Researcher: The target is a gamma-glutamylcyclotransferase AIG2-like domain-containing protein from Verrucomicrobiota, and the binder is a nanobody.

Target sequence: MLRYLSRVTVNSPKNQYLFVYGTLRSDQPEHRTHGPRSLSRSIASVTGKLYELEEGYPLLIVSATSIVLTASRDWLRDWNQATMFDLATIPNPSKERSSRIWGELVEIPIEQDALTKPDRWEGFSLDHPSIYRRVIVPAALADGRIVAAWAYVATQIPATAKLIPDGFWECPKKLR

Starting nanobody, numbered sequentially along the chain: EVQLVESGGGLVQAGGSLRLSCVASGIELSLKSTAWYRQPPGNERDWVATISLGIPFYADSVKGRFTVSRDNAKNTLYLQMNSLEPEDTATYYCWDSPYDIWGQGTLVTVSS

Computed backbone of the complex, before any changes:
């Protein structure tokens, strides 16, 4: 009975991860309405640079060599390809403090619409350009493990954007 | 009640101009992404323009002729349409990305 029920009820495909560094973090109210269904959250970092826009939202910039792949219409194929990639071959990040960006790794279900709400919130679409695109990058966990994660990264940096030197975005009052 | 209401459509001669407005109520229009779409008669809805964190993006067919902008104090998205062509004839819709909310549309008819 238990072995049979375990075999029947164990139908979990591998889960996917989203790295969030701004308004979709658990300390921000937007994650409840606009975030994905979350199975777990862990403190994590990615290599890049973080900027604050005049509007107060953060932008993440990553090097081209850190991008495992760019989102396509076949997100399941994208994720499966990323899990086969040897993340250890990605070059080490800069040792500058601004190269380590802090946030949360959100574990989300492997399902068709899992990223629909965060995509809409960030304004990412495959049908037209926007300031963000969704890519897969390596993310570092507190225990030193490196995993593949989706992240929203900037397509360009406005001239008025200001570097966040400690790599941690704090929501400004004007957004609250 | 959350609502997007487009206005400013009408009949215009080719080469003319129109300015569309989209006024939001019940929400503040997203700073991250709000957009104009259009649906030509008998066709699917097409993307026209997006404004994303102050940066405008345009479909190739309207670049140089249309300008998207917003007025945060009035919670309003605009589309300035210049040098209109008959192919611009469509119902124009405003869209707010985070809530996936559409307006009812405003009809633009461009005659030759």
């Amino acid at each position: 009975m238990l072995r049979y029920l375990s075999r029947v009820t164990v139908n979990s495909p591998k889960n996917q991860y989203l790295f969030v560094y701004g308004t979709l973090r658990s300390d921000q109210p937007e994650h409840r309405t606009h975030g994905p269904r979350s199975l777990s959250r862990s403190i994590a970092s990615v290599t890049g640079k973080l900027y604050e826009l005049e509007e107060g939202y953060p932008l993440l910039i990553v090097s081209a060599t850190s991008i495992v792949l760019t989102a396509s219409r076949d997100w399941l194929r994208d994720w499966n390809q990323a899990t086969m990639f040897d993340l250890a071959t990605i070059p080490n990040p800069s040792k500058e403090r601004s190269s380590r960006i802090w946030g949360e790794l959100v574990e989300i279900p492997i399902e068709q619409d899992a990223l629909t709400k965060p995509d809409r919130w960030e304004g990412f679409s495959l049908d037209h350009p926007s300031i963000y695109r969704r890519v897969i990058v390596p993310a570092a966990l507190a225990d030193g493990r490196i995993v593949a994660a989706w992240a929203y990264v900037a397509t360009q940096i406005p001239a008025t954007a200001k570097l966040i030197p400690d790599g941690f975005w704090e929501c400004p009052k004007k957004l609250r | 009640e959350v609502q997007l209401v487009e206005s400013g459509g009408g009949l215009v001669q080719a080469g003319g101009s129109l300015r569309l407005s989209c006024v939001a109520s019940g929400i503040e229009l997203s700073l991250k992404s709000t957009a104009w779409y259009r649906q030509p008669p008998g066709n699917e809805r097409d993307w026209v323009a997006t404004i994303s964190l102050g940066i405008p993006f345009y479909a190739d067919s309207v670049k140089g002729r249309f300008t998207v902008s917003r007025d945060n104090a009035k919670n309003t998205l605009y589309l300035q349409m210049n040098s209109l062509e008959p192919e611009d004839t469509a119902t124009y819709y405003c869209w707010d990305s985070p809530y996936d909310i559409w307006g009812q549309g405003t009809l633009v008819t461009v005659s030759s």

No laboratory measurements stand behind what follows; the structures and the effects on binding are all computational predictions.

Researcher: The first variant carries three mutations: lysine 32 to valine, isoleucine 55 to phenylalanine and aspartate 100 to glutamine. What do the old residues do?

Modeller: Lys32, in CDR1, lies against the target's Tyr57, Trp121 and Glu122 and forms a salt bridge with Glu122. Ile55, in CDR2, packs against Ile131 and Gln156. Asp100, in CDR3, pairs its charge with Arg120. Together, the mutations are expected to hurt, so the starting design remains the parent. Val32 keeps only Trp121, and Gln100 still touches Arg120 without a salt bridge. Phe55 actually reaches more of the target, adding Leu59 and Pro158. The likely cost is the loss of two charge pairs, since neither valine nor glutamine carries a charge.

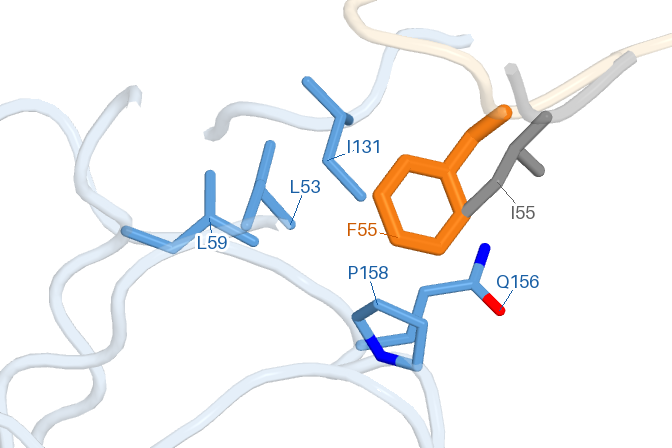
Isoleucine 55 to phenylalanine, with the old side chain in gray, the new one in orange and target residues Leu53, Leu59, Ile131, Gln156 and Pro158 in blue. Throughout, dashed lines are the polar contacts of just the one model drawn; some don't hold up in repeat predictions, and the text doesn't count them.

Researcher: Next, from the same parent, come threonine 50 to lysine, serine 52 to phenylalanine and isoleucine 55 to valine, all in CDR2.

Modeller: Thr50 makes only slight contact with the target's His128. The Ser52 side chain hydrogen-bonds to the backbone of Ile131, and Ile55 sits on Ile131 and Gln156. This variant is expected to hurt badly, and the parent stays. The model doesn't place the new side chains reliably, so their contacts can't be read. One plausible problem is Phe52: it is much bulkier than serine and has no polar group to replace the hydrogen bond.

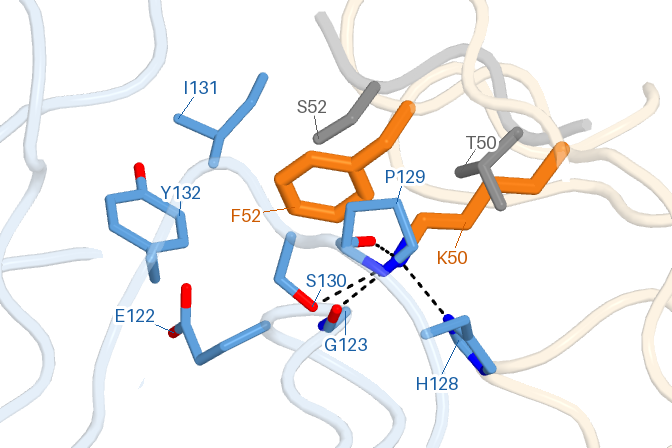
Serine 52 to phenylalanine and threonine 50 to lysine, near target residues Gly123, His128, Pro129, Ser130 and Ile131.

Researcher: What about leucine 31 to proline, serine 33 to arginine and tyrosine 99 to glycine?

Modeller: Leu31 and Ser33 are in CDR1, where the leucine packs on the target's Glu55 and Tyr57 and the serine on Gly123. Tyr99, in CDR3, rests on His34. The prediction is that this combination hurts, so it isn't carried forward. Pro31 keeps Tyr57 but loses Glu55, and Gly99 has no lasting contact. Arg33 gains a side-chain hydrogen bond to the backbone of Gly123, which evidently doesn't make up for the rest. Lost packing at position 31 may contribute, though the three effects can't be separated.

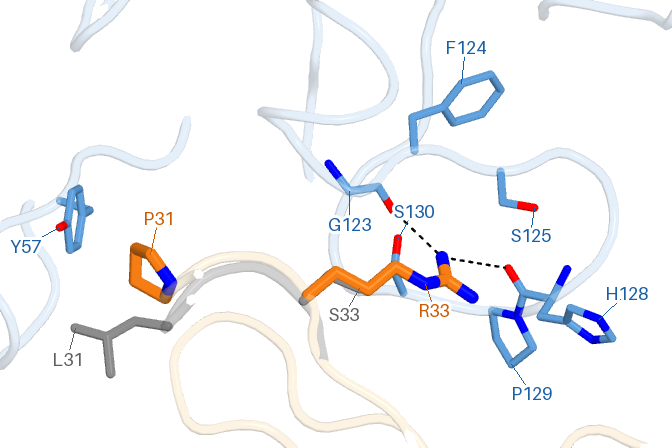
Serine 33 to arginine and leucine 31 to proline, near target residues Tyr57, Gly123, Phe124, His128 and Ser130.

Researcher: Then a pair: lysine 32 to threonine and isoleucine 55 to alanine.

Modeller: The parent is still the starting design, so Lys32 has its salt bridge with Glu122 and its packing on Tyr57 and Trp121, while Ile55 covers Ile131 and Gln156. Here the modelled binding drops sharply; the pair is expected to hurt a great deal, and the parent is unchanged. Thr32 stays on Trp121 and hydrogen-bonds to its backbone, but no longer meets Tyr57 or Glu122. Ala55 only grazes Gln156. Both replacements are shorter, which probably leaves parts of the target uncovered.

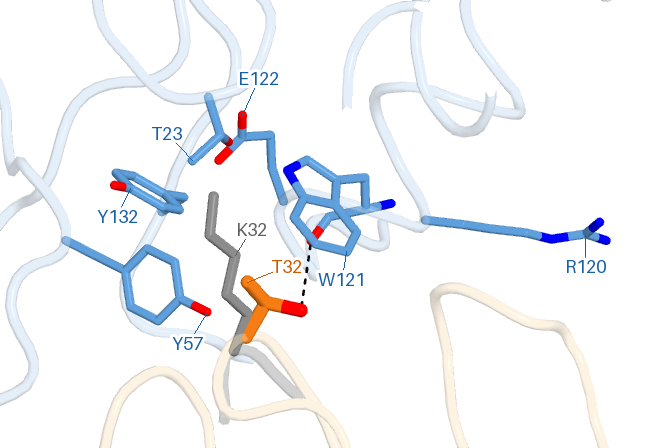
Lysine 32 to threonine, near target residues Tyr57, Arg120, Trp121, Glu122 and Tyr132.

Researcher: Now glycine 54 to serine, isoleucine 55 to valine and tyrosine 99 to serine.

Modeller: Gly54, in CDR2, just touches the target's Glu55. Ile55 packs on Ile131 and Gln156, and Tyr99 on His34. This variant is expected to help, and it becomes the new parent. Ser54 now hydrogen-bonds to Glu55. Val55 makes light contact with Ile131, Gln156 and Pro158, while Ser99 has no steady partner on the target. A polar serine beside an acidic glutamate is a sensible match and may be part of the gain, but three mutations arrived together and none can be given the credit.

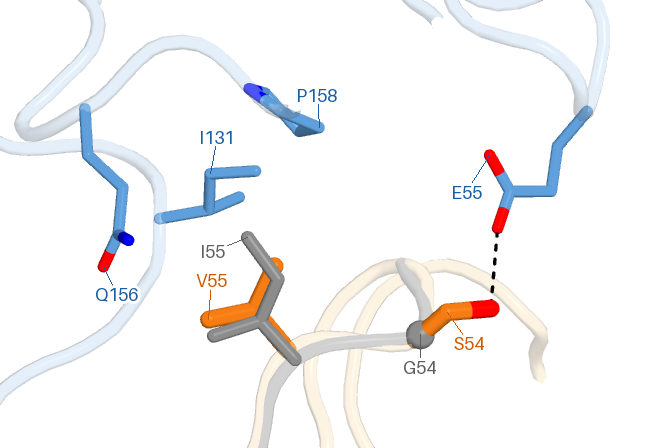
Isoleucine 55 to valine and glycine 54 to serine, near target residues Glu55, Ile131, Gln156 and Pro158.

Researcher: On that new parent, try leucine 53 to isoleucine, serine 54 to leucine and serine 97 to threonine.

Modeller: Leu53, in CDR2, packs on the target's own Leu53, along with Glu55, Tyr57, Ile131 and Tyr132. Ser54 has its hydrogen bond to Glu55, and the Ser97 side chain, in CDR3, bonds to the backbone of Arg120. The combination is expected to hurt badly, so the parent holds. Ile53 touches the same residues as before. Leu54 packs on Glu55 but can't hydrogen-bond with its side chain, and Thr97 packs on Arg120 without the earlier bond. Lost polar contacts may matter, yet they look modest beside so large a predicted drop.

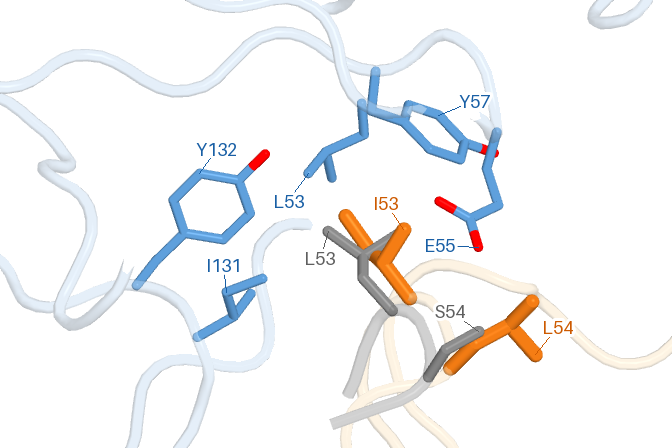
Leucine 53 to isoleucine and serine 54 to leucine, near target residues Leu53, Glu55, Tyr57, Ile131 and Tyr132.

Researcher: Suppose two CDR3 side chains are stripped away: serine 97 to glycine and aspartate 100 to glycine.

Modeller: Both old residues work on the target's Arg120, Ser97 through a hydrogen bond to its backbone and Asp100 through a salt bridge. Removing them is expected to hurt, and the parent is kept. Each glycine makes only faint contact with Arg120. Elsewhere, Lys32 shifts from Trp121 towards Tyr132. The simplest inference is that glycine, with no side chain, can supply neither the bond nor the charge.

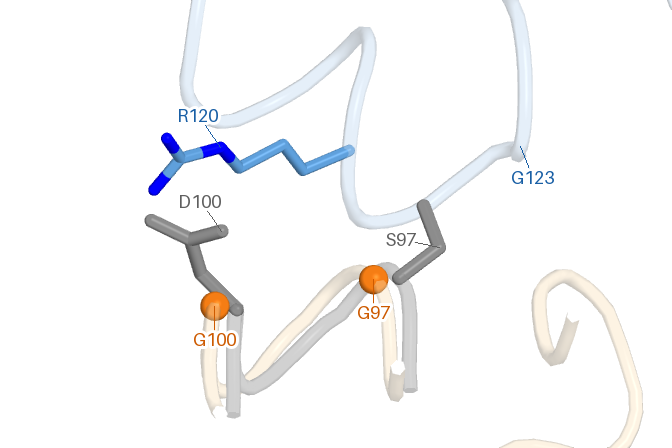
Serine 97 to glycine and aspartate 100 to glycine, near target residues Arg120 and Gly123.

Researcher: And serine 33 to isoleucine with phenylalanine 57 to isoleucine?

Modeller: In this parent, Ser33 lies lightly against the target's Gly123. Phe57, at the far end of CDR2, packs on Pro129, Ser130 and Ile131. The forecast is a large loss: the variant is expected to hurt badly and is dropped. Neither new side chain has a dependable modelled position, so there are no new contacts to interpret. Isoleucine lacks the flat aromatic ring that phenylalanine offers to Pro129, which may be one factor.

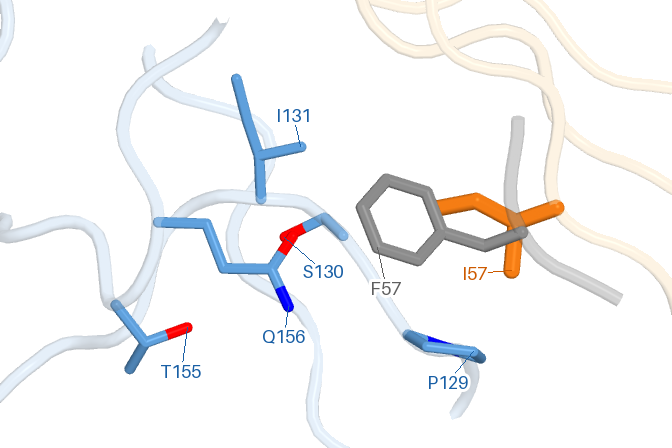
Phenylalanine 57 to isoleucine, near target residues Pro129, Ser130, Ile131, Thr155 and Gln156.

Researcher: Position 57 again, this time phenylalanine to glutamine, together with lysine 32 to tryptophan.

Modeller: Lys32 still holds Glu122 by a salt bridge and packs on Tyr57 and Trp121, with Phe57 on Pro129, Ser130 and Ile131. This pair, too, is expected to hurt badly, leaving the parent in place. The new residues can't be placed with confidence. Tryptophan could in principle stack on the aromatic residues nearby, but it has no positive charge to offer Glu122, a likely weakness.

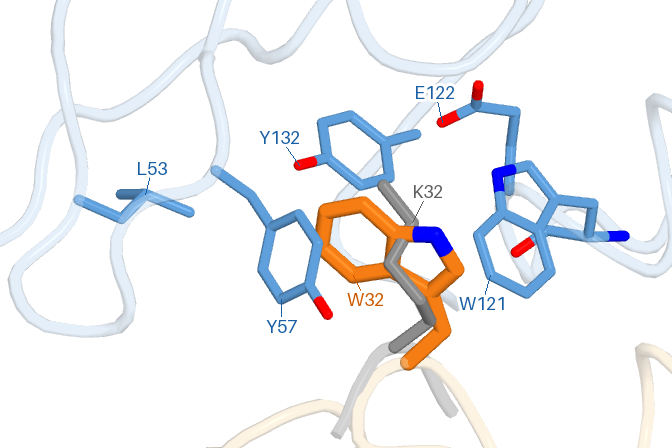
Lysine 32 to tryptophan, near target residues Leu53, Tyr57, Trp121, Glu122 and Tyr132.

Researcher: Next, leucine 53 to isoleucine, valine 55 to glycine and serine 97 to lysine.

Modeller: Leu53 covers the target's Leu53, Glu55, Tyr57, Ile131 and Tyr132. Val55 lightly touches Ile131, Gln156 and Pro158, and Ser97 bonds to the backbone of Arg120. A steep loss is predicted, so these mutations are expected to hurt badly and the parent survives. The model gives no reliable placement for any of the three. Gly55 has no side chain to cover Ile131, which could account for some of the loss.

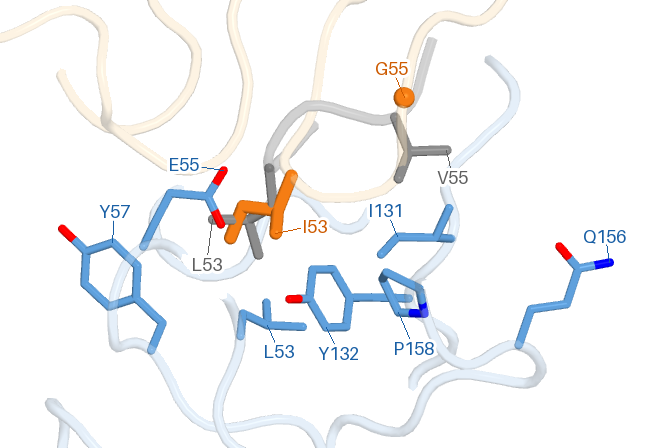
Leucine 53 to isoleucine and valine 55 to glycine, near target residues Leu53, Tyr57, Ile131, Tyr132 and Gln156.

Researcher: How about serine 33 to alanine and serine 97 to arginine?

Modeller: Ser33 has its light contact with Gly123, and Ser97 its hydrogen bond to the Arg120 backbone. The pair is expected to hurt badly, and the parent doesn't change. Ala33 hovers near Arg120 and Gly123. Arg97 finds new partners, with its side chain bonding to the backbones of Gly123 and Phe124, but gives up the bond to Arg120. Placing a second positive charge close to Arg120 is probably unfavorable.

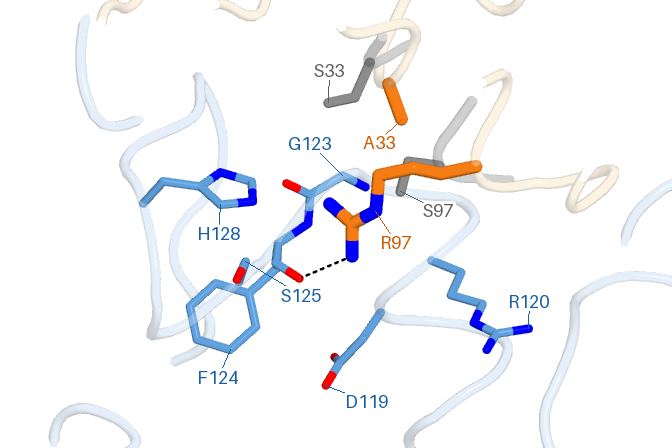
Serine 97 to arginine and serine 33 to alanine, near target residues Arg120, Gly123, Phe124 and His128.

Researcher: Then leucine 53 to phenylalanine and proline 98 to leucine.

Modeller: Leu53 has the same broad hydrophobic contact as before, and Pro98, in CDR3, packs on the target's Trp121. Here the mutations are expected to help, and the variant becomes the parent. Phe53 keeps Leu53, Glu55, Tyr57 and Ile131 but leaves Tyr132, which Lys32 now meets. Leu98 stays on Trp121 and adds His34. Tyr37 and Val55 also pack better, on His128 and Gln156, while Ser54 loses its bond to Glu55. Larger hydrophobic side chains seem to suit these surfaces, though the two mutations can't be ranked.

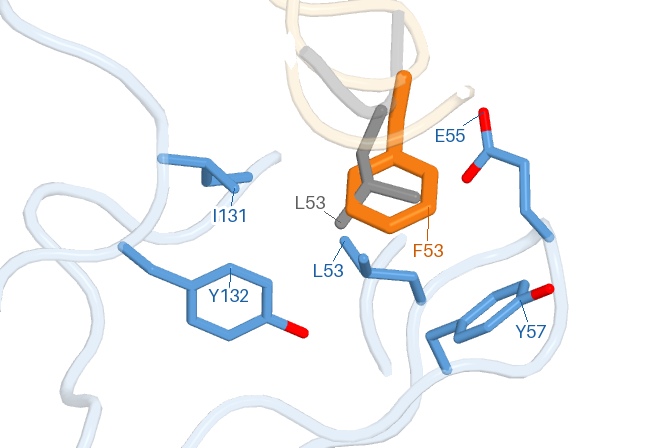
Leucine 53 to phenylalanine, near target residues Leu53, Glu55, Tyr57, Ile131 and Tyr132.

Researcher: With that parent, consider serine 33 to isoleucine and serine 97 to tyrosine.

Modeller: The Ser33 side chain now hydrogen-bonds to the backbone of Gly123, and Ser97 still does so to Arg120. The variant is expected to hurt badly, and the parent remains. That is striking, because the contacts look richer: Ile33 packs on Gly123, His128 and Ser130, while Tyr97 spreads over Arg120, Gly123, Phe124 and Ser125. However, Lys32 loses its packing on Trp121 and Tyr132. Bulk at these two positions may disturb neighboring contacts, but the picture doesn't fully explain the size of the loss.

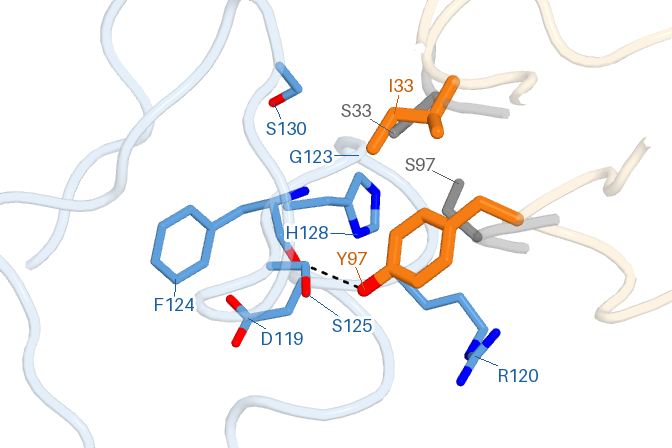
Serine 97 to tyrosine and serine 33 to isoleucine, near target residues Arg120, Gly123, Phe124, Ser125 and His128.

Researcher: Two serines to tyrosine, then: serine 33 and serine 52.

Modeller: Each old side chain hydrogen-bonds to the target's backbone, Ser33 at Gly123 and Ser52 at Ile131. Replacing both is expected to hurt badly, so the parent is retained. The tyrosines have no trustworthy modelled position. They do carry a polar group, so size is the likelier difficulty.

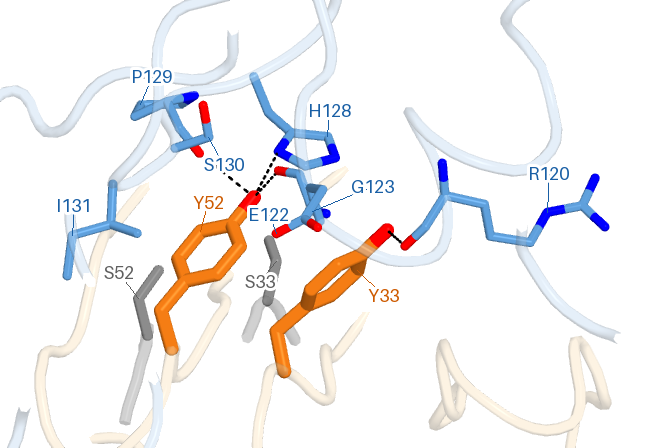
Serine 52 to tyrosine and serine 33 to tyrosine, near target residues Gly123, His128, Pro129, Ser130 and Ile131.

Researcher: And lysine 32 to glutamate with serine 97 to asparagine?

Modeller: Lys32 packs on Tyr57, Trp121, Glu122 and Tyr132 and keeps its salt bridge with Glu122; Ser97 bonds to the Arg120 backbone. Again, the mutations are expected to hurt badly, and the parent stands. Glu32 retains only Glu122, where two negative charges should repel. Asn97 still hydrogen-bonds to Arg120, through both its backbone and its side chain. Tyr37 and Trp95 also lose their packing on His128.

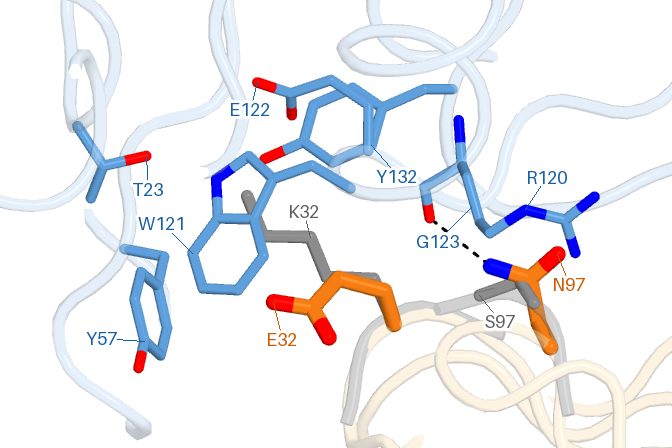
Lysine 32 to glutamate and serine 97 to asparagine, near target residues Tyr57, Arg120, Trp121, Glu122 and Tyr132.

Researcher: Which design comes out on top?

Modeller: The parent with Phe53, Ser54, Val55, Leu98 and Ser99. It is predicted to bind far better than the starting nanobody.

Final nanobody sequence: EVQLVESGGGLVQAGGSLRLSCVASGIELSLKSTAWYRQPPGNERDWVATISFSVPFYADSVKGRFTVSRDNAKNTLYLQMNSLEPEDTATYYCWDSLSDIWGQGTLVTVSS

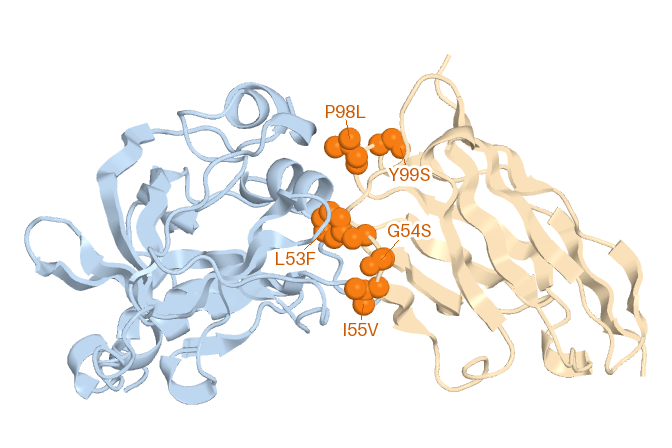
The whole final complex, with the target in pale blue, the nanobody in pale orange and the side chains that differ from the start as orange spheres.

Researcher: So what does this target want from a binder?

Modeller: The predictions favor charge matching at two points: a lysine at 32 for Glu122 and an aspartate at 100 for Arg120. Every replacement tried at either position belongs to a losing variant, though always alongside other mutations.

Between them, small polar side chains look best. Serines at 33, 52 and 97 bond to the target's backbone, and all the substitutions tried there, mostly larger ones, sit in losing combinations. At 97, avoiding added positive charge near Arg120 also seems prudent.

The hydrophobic patch around the target's Leu53, Tyr57 and Ile131 favors phenylalanine at 53; isoleucine there appears only in losing variants. Phenylalanine at 57 is worth keeping over Pro129 and Ser130, and leucine at 98 suits Trp121 and His34. Position 55 accepts valine in the best design, but alanine and glycine look too small.

Position 99 seems not to need its tyrosine, and serine at 54 is compatible with success even without its bond to Glu55. Above all, new contacts alone are a poor guide: several variants gain them and are still predicted to bind worse. Since mutations were always combined, each of these preferences is a lead to test singly.